# A minibinder at the strand edge of a DUF1934 protein

The binder covered an exposed β-strand, a short helix with acidic residues in and near it, and a largely hydrophobic patch on its target, a DUF1934 domain-containing protein from Clostridia.

Target sequence: MKKDVLVSVLGTQRNDVGETDTIHLVTEGRMFIKPNSYYIVYNESEISGMEGTTTALKVEANRVTLNRMGRSELKQTFEEGVLNESVYVTPYGSMHMGVLPSKVQVDLGDKGGSINLEYELQFDQRKLSDNSLLITVKEEHRFSELR

Starting binder, 83 residues: MRVFLERTHEIDGETYTMVSWRDPDDPNTIVVLVVHVDADGKRKQKVFTFTAEEWRARNKGRYNPIVNYPGIFEELVKEAKED

The two are predicted to dock like this:
């Protein structure tokens, strides 16, 4: 079963010299409902400058996998207390990344909800920052000619 | 405005914010608002417009929700200050 959704992605990164970066993307997407997981899929748009990239989130009770496909490629798994390494590939180069989550909280149901991740981000096996990622999924209510 | 990207960079009491969205009246136009609030609370802002192609060329794959890269943000802040 699939539903149209509004996806809000709020990411925060804080490094060791006190710089804080926050990204907030709000975009349209789809949620696919499976027996033991949810898939949240959205295409990157011209708004992000990433046209040609599709982002898919596989959401399980205790594990989230982010998969970016197309012009930029990344497969990154978030499991609480587990260091997961990945390679982020773009037309301009690649990077070895690692994430070590202290929180993987999934409050997502058939009508939407949220995913809250807190993690240490590593580049080339060195800590870069402390990060959070809050993803909120809201079912789209589409009223065409009704009422 | 339901579909947008916002990025905020905060350091030393200064805040730099960029918001981009698609022009609701022209789907080929991307509107980008850049706001700077300095340490004294003084606010400056500038609005840029790009075609979708121009905006993509400037970004060069820099957006990543897992990792923030300052590239185009720093470029636009610099352009806003020069006016």
């Amino acid at each position: 079963m699939k539903k149209d959704v509004l996806v809000s992605v709020l990411g925060t990164q804080r490094n060791d010299v006190g710089e804080t970066d926050t990204i907030h993307l709000v975009t349209e997407g789809r949620m696919f409902i499976k027996p033991n997981s949810y898939y949240i899929v959205y295409n990157e748009s011209e708004i992000s400058g990433m046209e040609g990239t599709t982002t898919a989130l596989k959401v399980e009770a205790n594990r989230v996998t982010l998969n970016r496909m197309g012009r930029s490629e990344l497969k990154q798994t978030f499991e609480e207390g587990v260091l997961n390494e990945s390679v982020y590939v773009t037309p301009y180069g690649s990077m070895h990344m690692g994430v070590l989550p202290s929180k993987v909280q999934v409050d997502l149901g058939d009508k939407g909800g949220s995913i809250n991740l807190e993690y240490e981000l590593q580049f080339d096996q060195r800590k870069l920052s402390d990060n959070s990622l809050l993803i909120t999924v809201k079912e789209e209510h589409r009223f065409s000619e009704l009422r | 405005m339901r579909v947008f990207l916002e990025r905020t960079h905060e350091i030393d009491g200064e805040t730099y914010t960029m918001v981009s969205w698609r022009d609701p009246d022209d789907p080929n136009t991307i509107v980008v608002l850049v706001v700077h609030v300095d340490a004294d609370g003084k606010r400056k802002q500038k609005v840029f417009t790009f075609t979708a192609e121009e905006w993509r060329a400037r970004n060069k794959g820099r957006y990543n929700p897992i990792v923030n890269y300052p590239g185009i943000f720093e470029e636009l802040v610099k352009e806003a200050k020069e006016d």

The binder's first strand paired with the target backbone from Thr20 to Val26. Its Arg22 and Arg56 formed salt bridges with target Glu46 and Glu51, while a long loop set Tyr63, Ile66 and Val67 against nonpolar side chains. All structures were computed, and the effect of each variant was inferred from a prediction of the interface rather than measured.

## The paired strand and the long loop

The variant carrying E6Y and R22I was predicted to bind far worse than the starting design. Binder Glu6 had paired through its backbone with target His24, and the isoleucine could not keep the salt bridge to target Glu46. No reliable pose emerged, so neither substitution could be singled out.

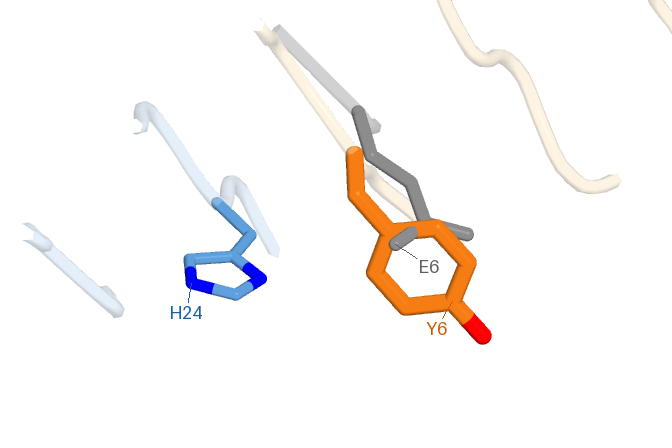
E6Y laid onto the earlier pose, with the old side chain gray, the new one orange and target His24 blue. In every panel, a dashed line is a polar contact in that particular model; the text counts only contacts that most of the models share.

Combining E6D with I66V was also expected to hurt greatly, and the binder's placement was again uncertain. Binder Ile66 had nestled among target residues including Phe78, Met97 and Tyr119. Both substitutions shortened a side chain by one carbon, so preserving chemical class was apparently not enough.

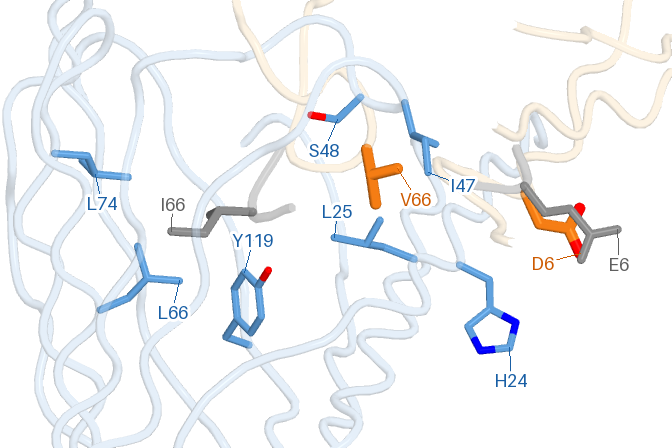
I66V and E6D laid onto the earlier pose, with target His24, Leu66 and Tyr119.

With Y63I and F73Y, the design was predicted to bind better, and it became the running best. Binder Tyr63 had lain against target Ile23, Leu25, Ser48 and Met50, whereas the isoleucine only grazed target Tyr88. Position 73 made no lasting target contact in either form. Binder Ile30 and Trp55 gained packing on the target helix, but hydrogen bonds to it were lost, and the contacts did not readily explain the gain.

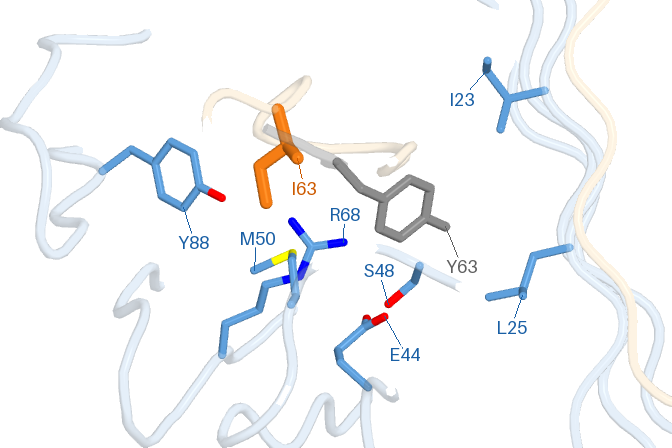
Y63I with target Ile23, Leu25, Met50 and Tyr88.

Adding I66L and Y69A to that design was expected to hurt. The leucine kept a backbone hydrogen bond to target Arg68 and contact with target Tyr119, but lost target Phe78 and Met97. The alanine still touched target Ile23. Altered branching at position 66 may have fitted the hydrophobic patch less well.

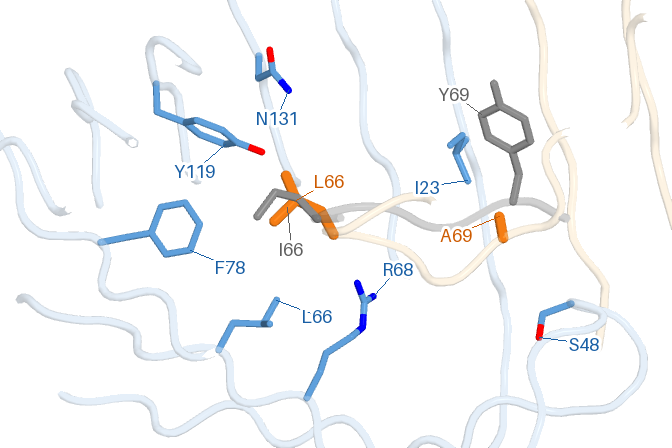
I66L and Y69A with target Ile23, Arg68, Phe78 and Tyr119.

The E6A and R62F variant was predicted to bind far worse and could not be placed with confidence. Binder Arg62 had made no consistent target contact, and binder Glu6 only its backbone pairing. Every replacement of Glu6 thus coincided with an uncertain pose, which hinted at a role for the glutamate that its contacts did not reveal.

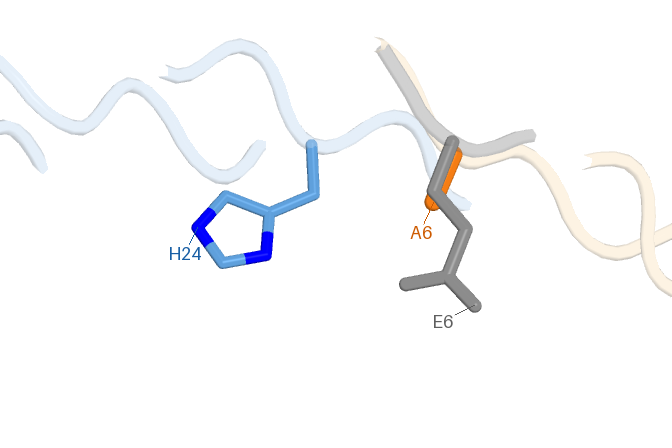
E6A with target His24.

V3E together with V67L was expected to help, and both were carried forward. Binder position 3 exchanged packing against target Thr27 and Glu28 for a hydrogen bond to target Ser45 and contact with target Ile47. The leucine left target Ile23 and lay along target Gly11, Thr12 and Gln13, while binder Asn68 gained a hydrogen bond to the backbone of target Ser48. The new polar bonds or the leucine's longer reach may have been responsible.

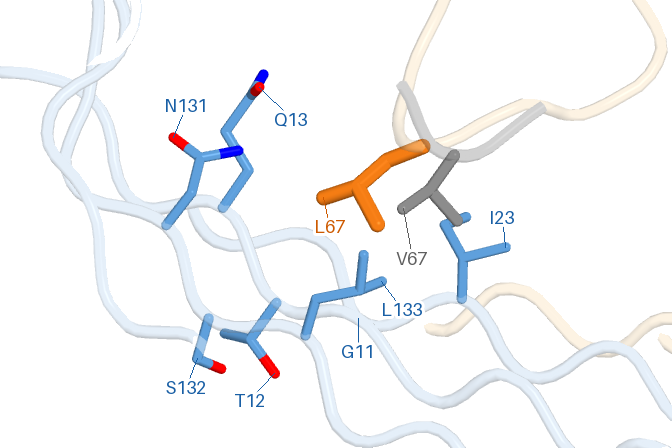
V67L with target Gly11, Thr12, Gln13 and Ile23.

## Polar contacts along the target helix and strand

R56Y with N68L was predicted to bind far worse than the new running best. The tyrosine hydrogen-bonded to target Arg71 but gave up the arginine's salt bridges to target Glu46 and Glu51. The leucine lost the asparagine's bond to target Ser48 and its packing against target Met50. Losing either the charge or the amide could have been costly.

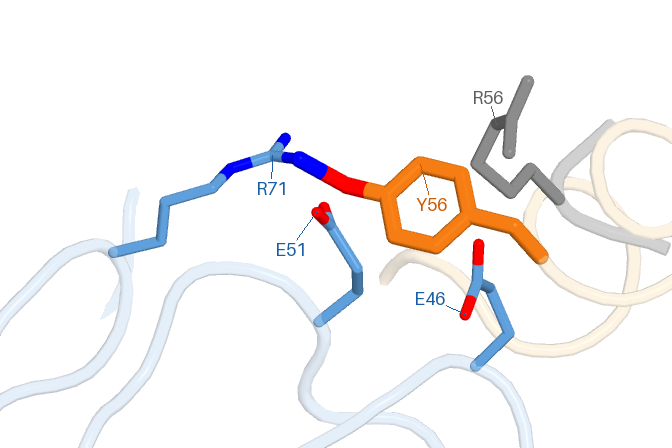
R56Y with target Glu46, Glu51 and Arg71.

The pair N59S and N68I was also expected to hurt. The serine merely brushed target Gly49. The isoleucine packed against target Met50 and Arg68, but the hydrogen bond to target Ser48 disappeared, suggesting that nonpolar contact was a poor exchange for it.

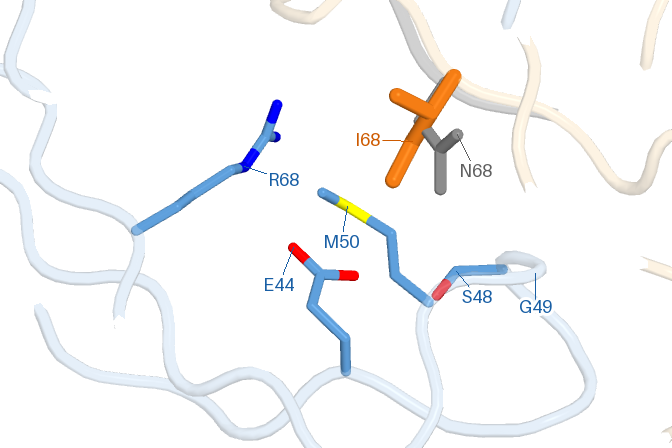
N68I with target Ser48, Met50 and Arg68.

Much worse binding was predicted for R7E with S20G. Binder Arg7 had formed a salt bridge with target Asp21, and the glutamate put a like charge near that carboxylate, plausibly repelling it. Binder position 20 remained at the fringe of target Ile47, although glycine may also have loosened the binder's second strand.

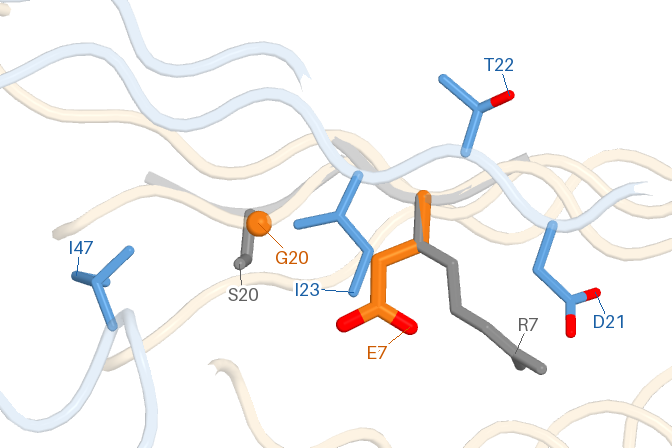
R7E and S20G with target Asp21, Ile23 and Ile47.

N64R combined with N68I was expected to hurt severely. The two binder asparagines had hydrogen-bonded to target Gln13 and Ser48, respectively. Without a dependable pose, the new side chains could not be interpreted, though the result agreed with the other replacements of binder Asn68.

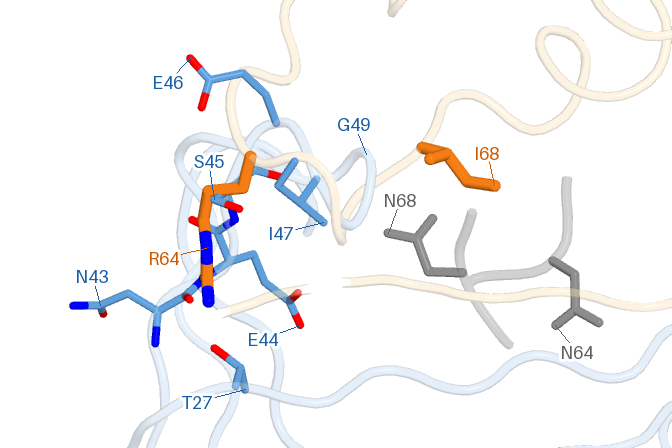
N64R and N68I laid onto the earlier pose, with target Glu44, Glu46, Ile47 and Gly49.

The variant with E10R and W55Y was predicted to bind better and became the running best. The arginine preserved the backbone pairing with target Thr20, and its charge may have suited a strand bearing target Glu19 and Asp21, although it formed no salt bridge. The tyrosine stayed against target Glu46 without the tryptophan's hydrogen bond. Farther away, binder Ile63 and Pro65 gained packing on target Tyr88 and Met95, respectively, so the benefit may have been indirect.

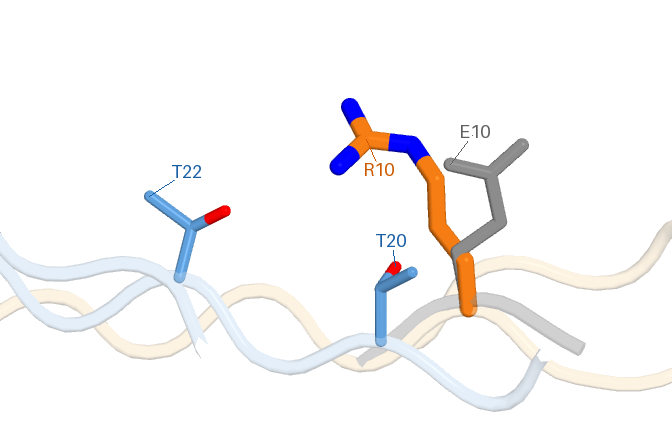
E10R with target Thr20 and Thr22.

## The hydrophobic patch and the interface rim

A52K with P65Q left predicted binding about the same, and the running best was retained. The lysine made a salt bridge to target Glu46, but binder Arg56 lost its own. The glutamine gave up the proline's packing on target Tyr88, Met95 and Met97, along with the backbone bond to target Arg68. Why these losses cost so little was unclear.

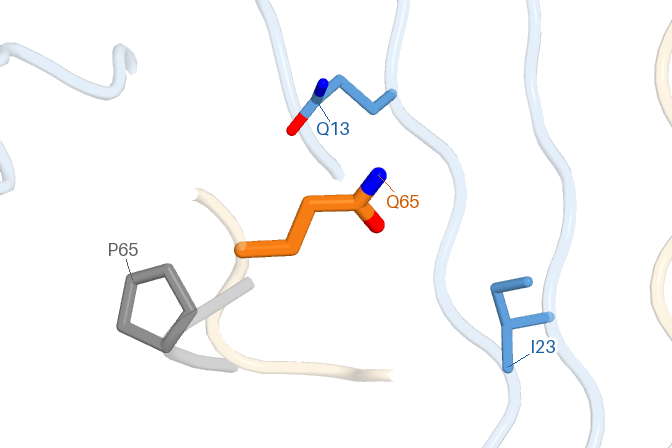
P65Q, with the old binder laid onto the new pose, and target Gln13 and Ile23.

F4I and I66H were together expected to hurt. The isoleucine at position 4 still paired with target Val26 but no longer covered target His24. The histidine hydrogen-bonded to target Tyr119 while losing target Phe78, Met97 and Arg68. As with leucine at position 66, the poorer outcome accompanied a retreat from the hydrophobic patch.

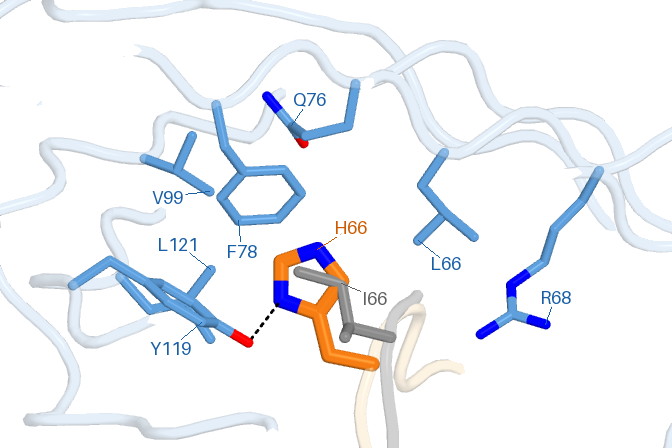
I66H with target Arg68, Phe78 and Tyr119.

Worse binding was likewise predicted for R7L with I63M. The leucine packed against target Asp21 and Ile23 but could form no salt bridge. The methionine kept target Met95 while shifting from target Tyr88 and Tyr92 toward target Thr90, Gly93 and Ser94. Taken with R7E, the result suggested that positive charge at binder position 7 was useful.

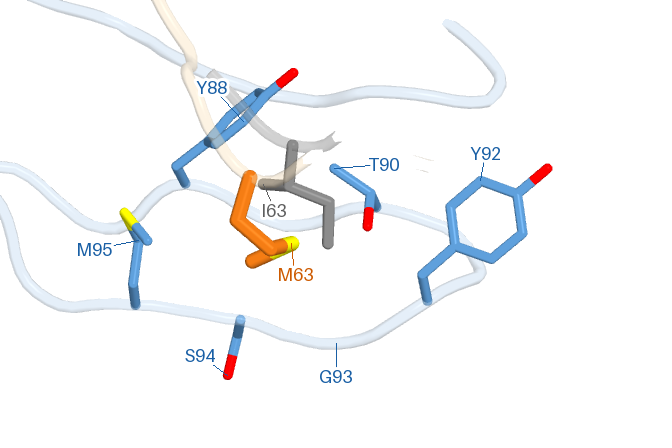
I63M with target Tyr88, Thr90, Tyr92 and Met95.

The R56K and P65I variant was predicted to bind worse. Although still positive, the lysine only touched target Glu51, and the bridge to target Glu46 was lost. The isoleucine retained target Arg68 and Met95 but not target Tyr88 or Met97. Since the P65Q variant had tolerated greater losses at that site, the unreplaced salt bridge was a plausible cause.

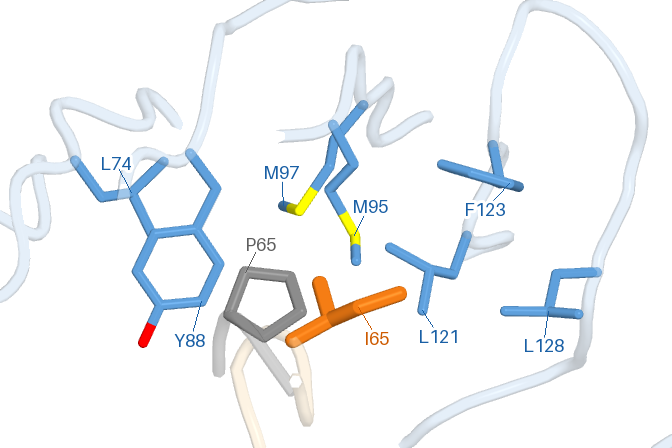
P65I with target Tyr88, Met95 and Met97.

S20F with N64E was expected to hurt considerably. Despite its size, the phenylalanine hardly met target Ile47, while the glutamate gained a backbone hydrogen bond to target Tyr88. Binder Leu5 and Pro70 lost their packing on target Ile47 and Ser48, respectively. Crowding by the ring or a charge beside the hydrophobic patch may have contributed, but the contacts did not account for so large an effect.

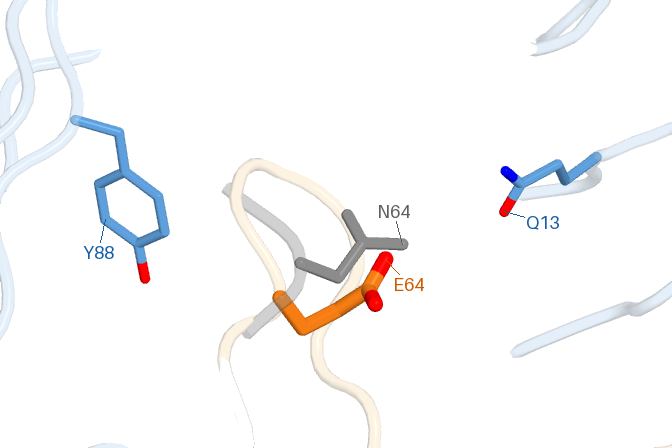
N64E with target Gln13 and Tyr88.

With R2V and Y69I, the design was predicted to bind worse. The valine packed against target Leu6 and made a backbone bond to target Glu28, at the expense of the arginine's salt bridge to target Glu140. Binder position 69 touched target Ile23 either way. The lost charge pair may have mattered, as may the aromatic ring, which the Y69A variant had also lacked.

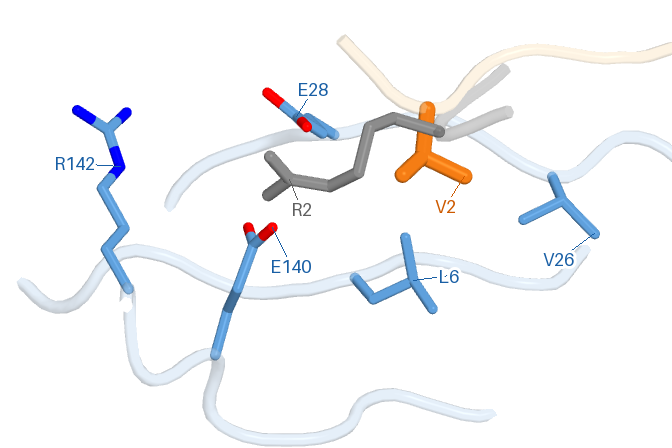
R2V with target Leu6, Glu28 and Glu140.

## The interface as a whole

The best design overall carried V3E, E10R, W55Y, Y63I, V67L and F73Y. It was predicted to bind far better than the start, with a confidently modelled interface.

Final sequence: MREFLERTHRIDGETYTMVSWRDPDDPNTIVVLVVHVDADGKRKQKVFTFTAEEYRARNKGRINPILNYPGIYEELVKEAKED

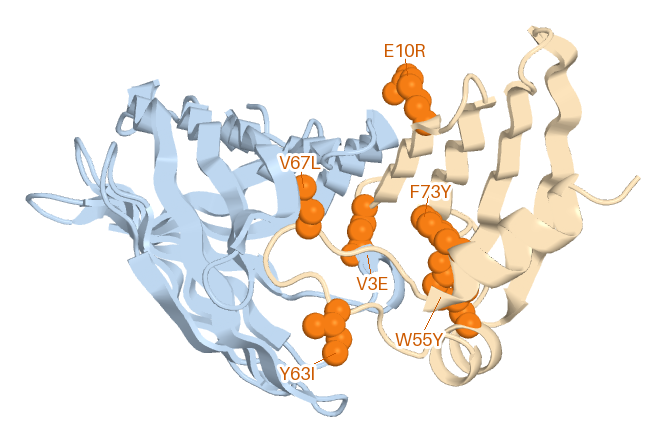
The final complex, with the target pale blue, the binder pale orange and side chains that differ from the start as orange spheres.

The predictions favored a binder strand paired with the target through positions 4, 6, 8 and 10, with phenylalanine at 4 and glutamate at 6. They also favored arginines at binder positions 2, 7, 22 and 56, facing target Glu140, Asp21 and Glu46. Around the target helix, binder Glu3 and Asn68 supplied hydrogen bonds and Tyr55 supplied packing. In the long loop, the preferred side chains were mostly nonpolar: binder Ile63 against target Tyr88, Tyr92 and Met95, binder Ile66 against target Phe78, Met97 and Tyr119, and binder Leu67 over target Gly11.

The predictions argued against removing those arginines, replacing binder Glu6 or Tyr69, making position 68 hydrophobic, putting glycine or a large ring at position 20, or reshaping binder Ile66 even conservatively. Because the substitutions came in pairs, each single-position preference remained an inference.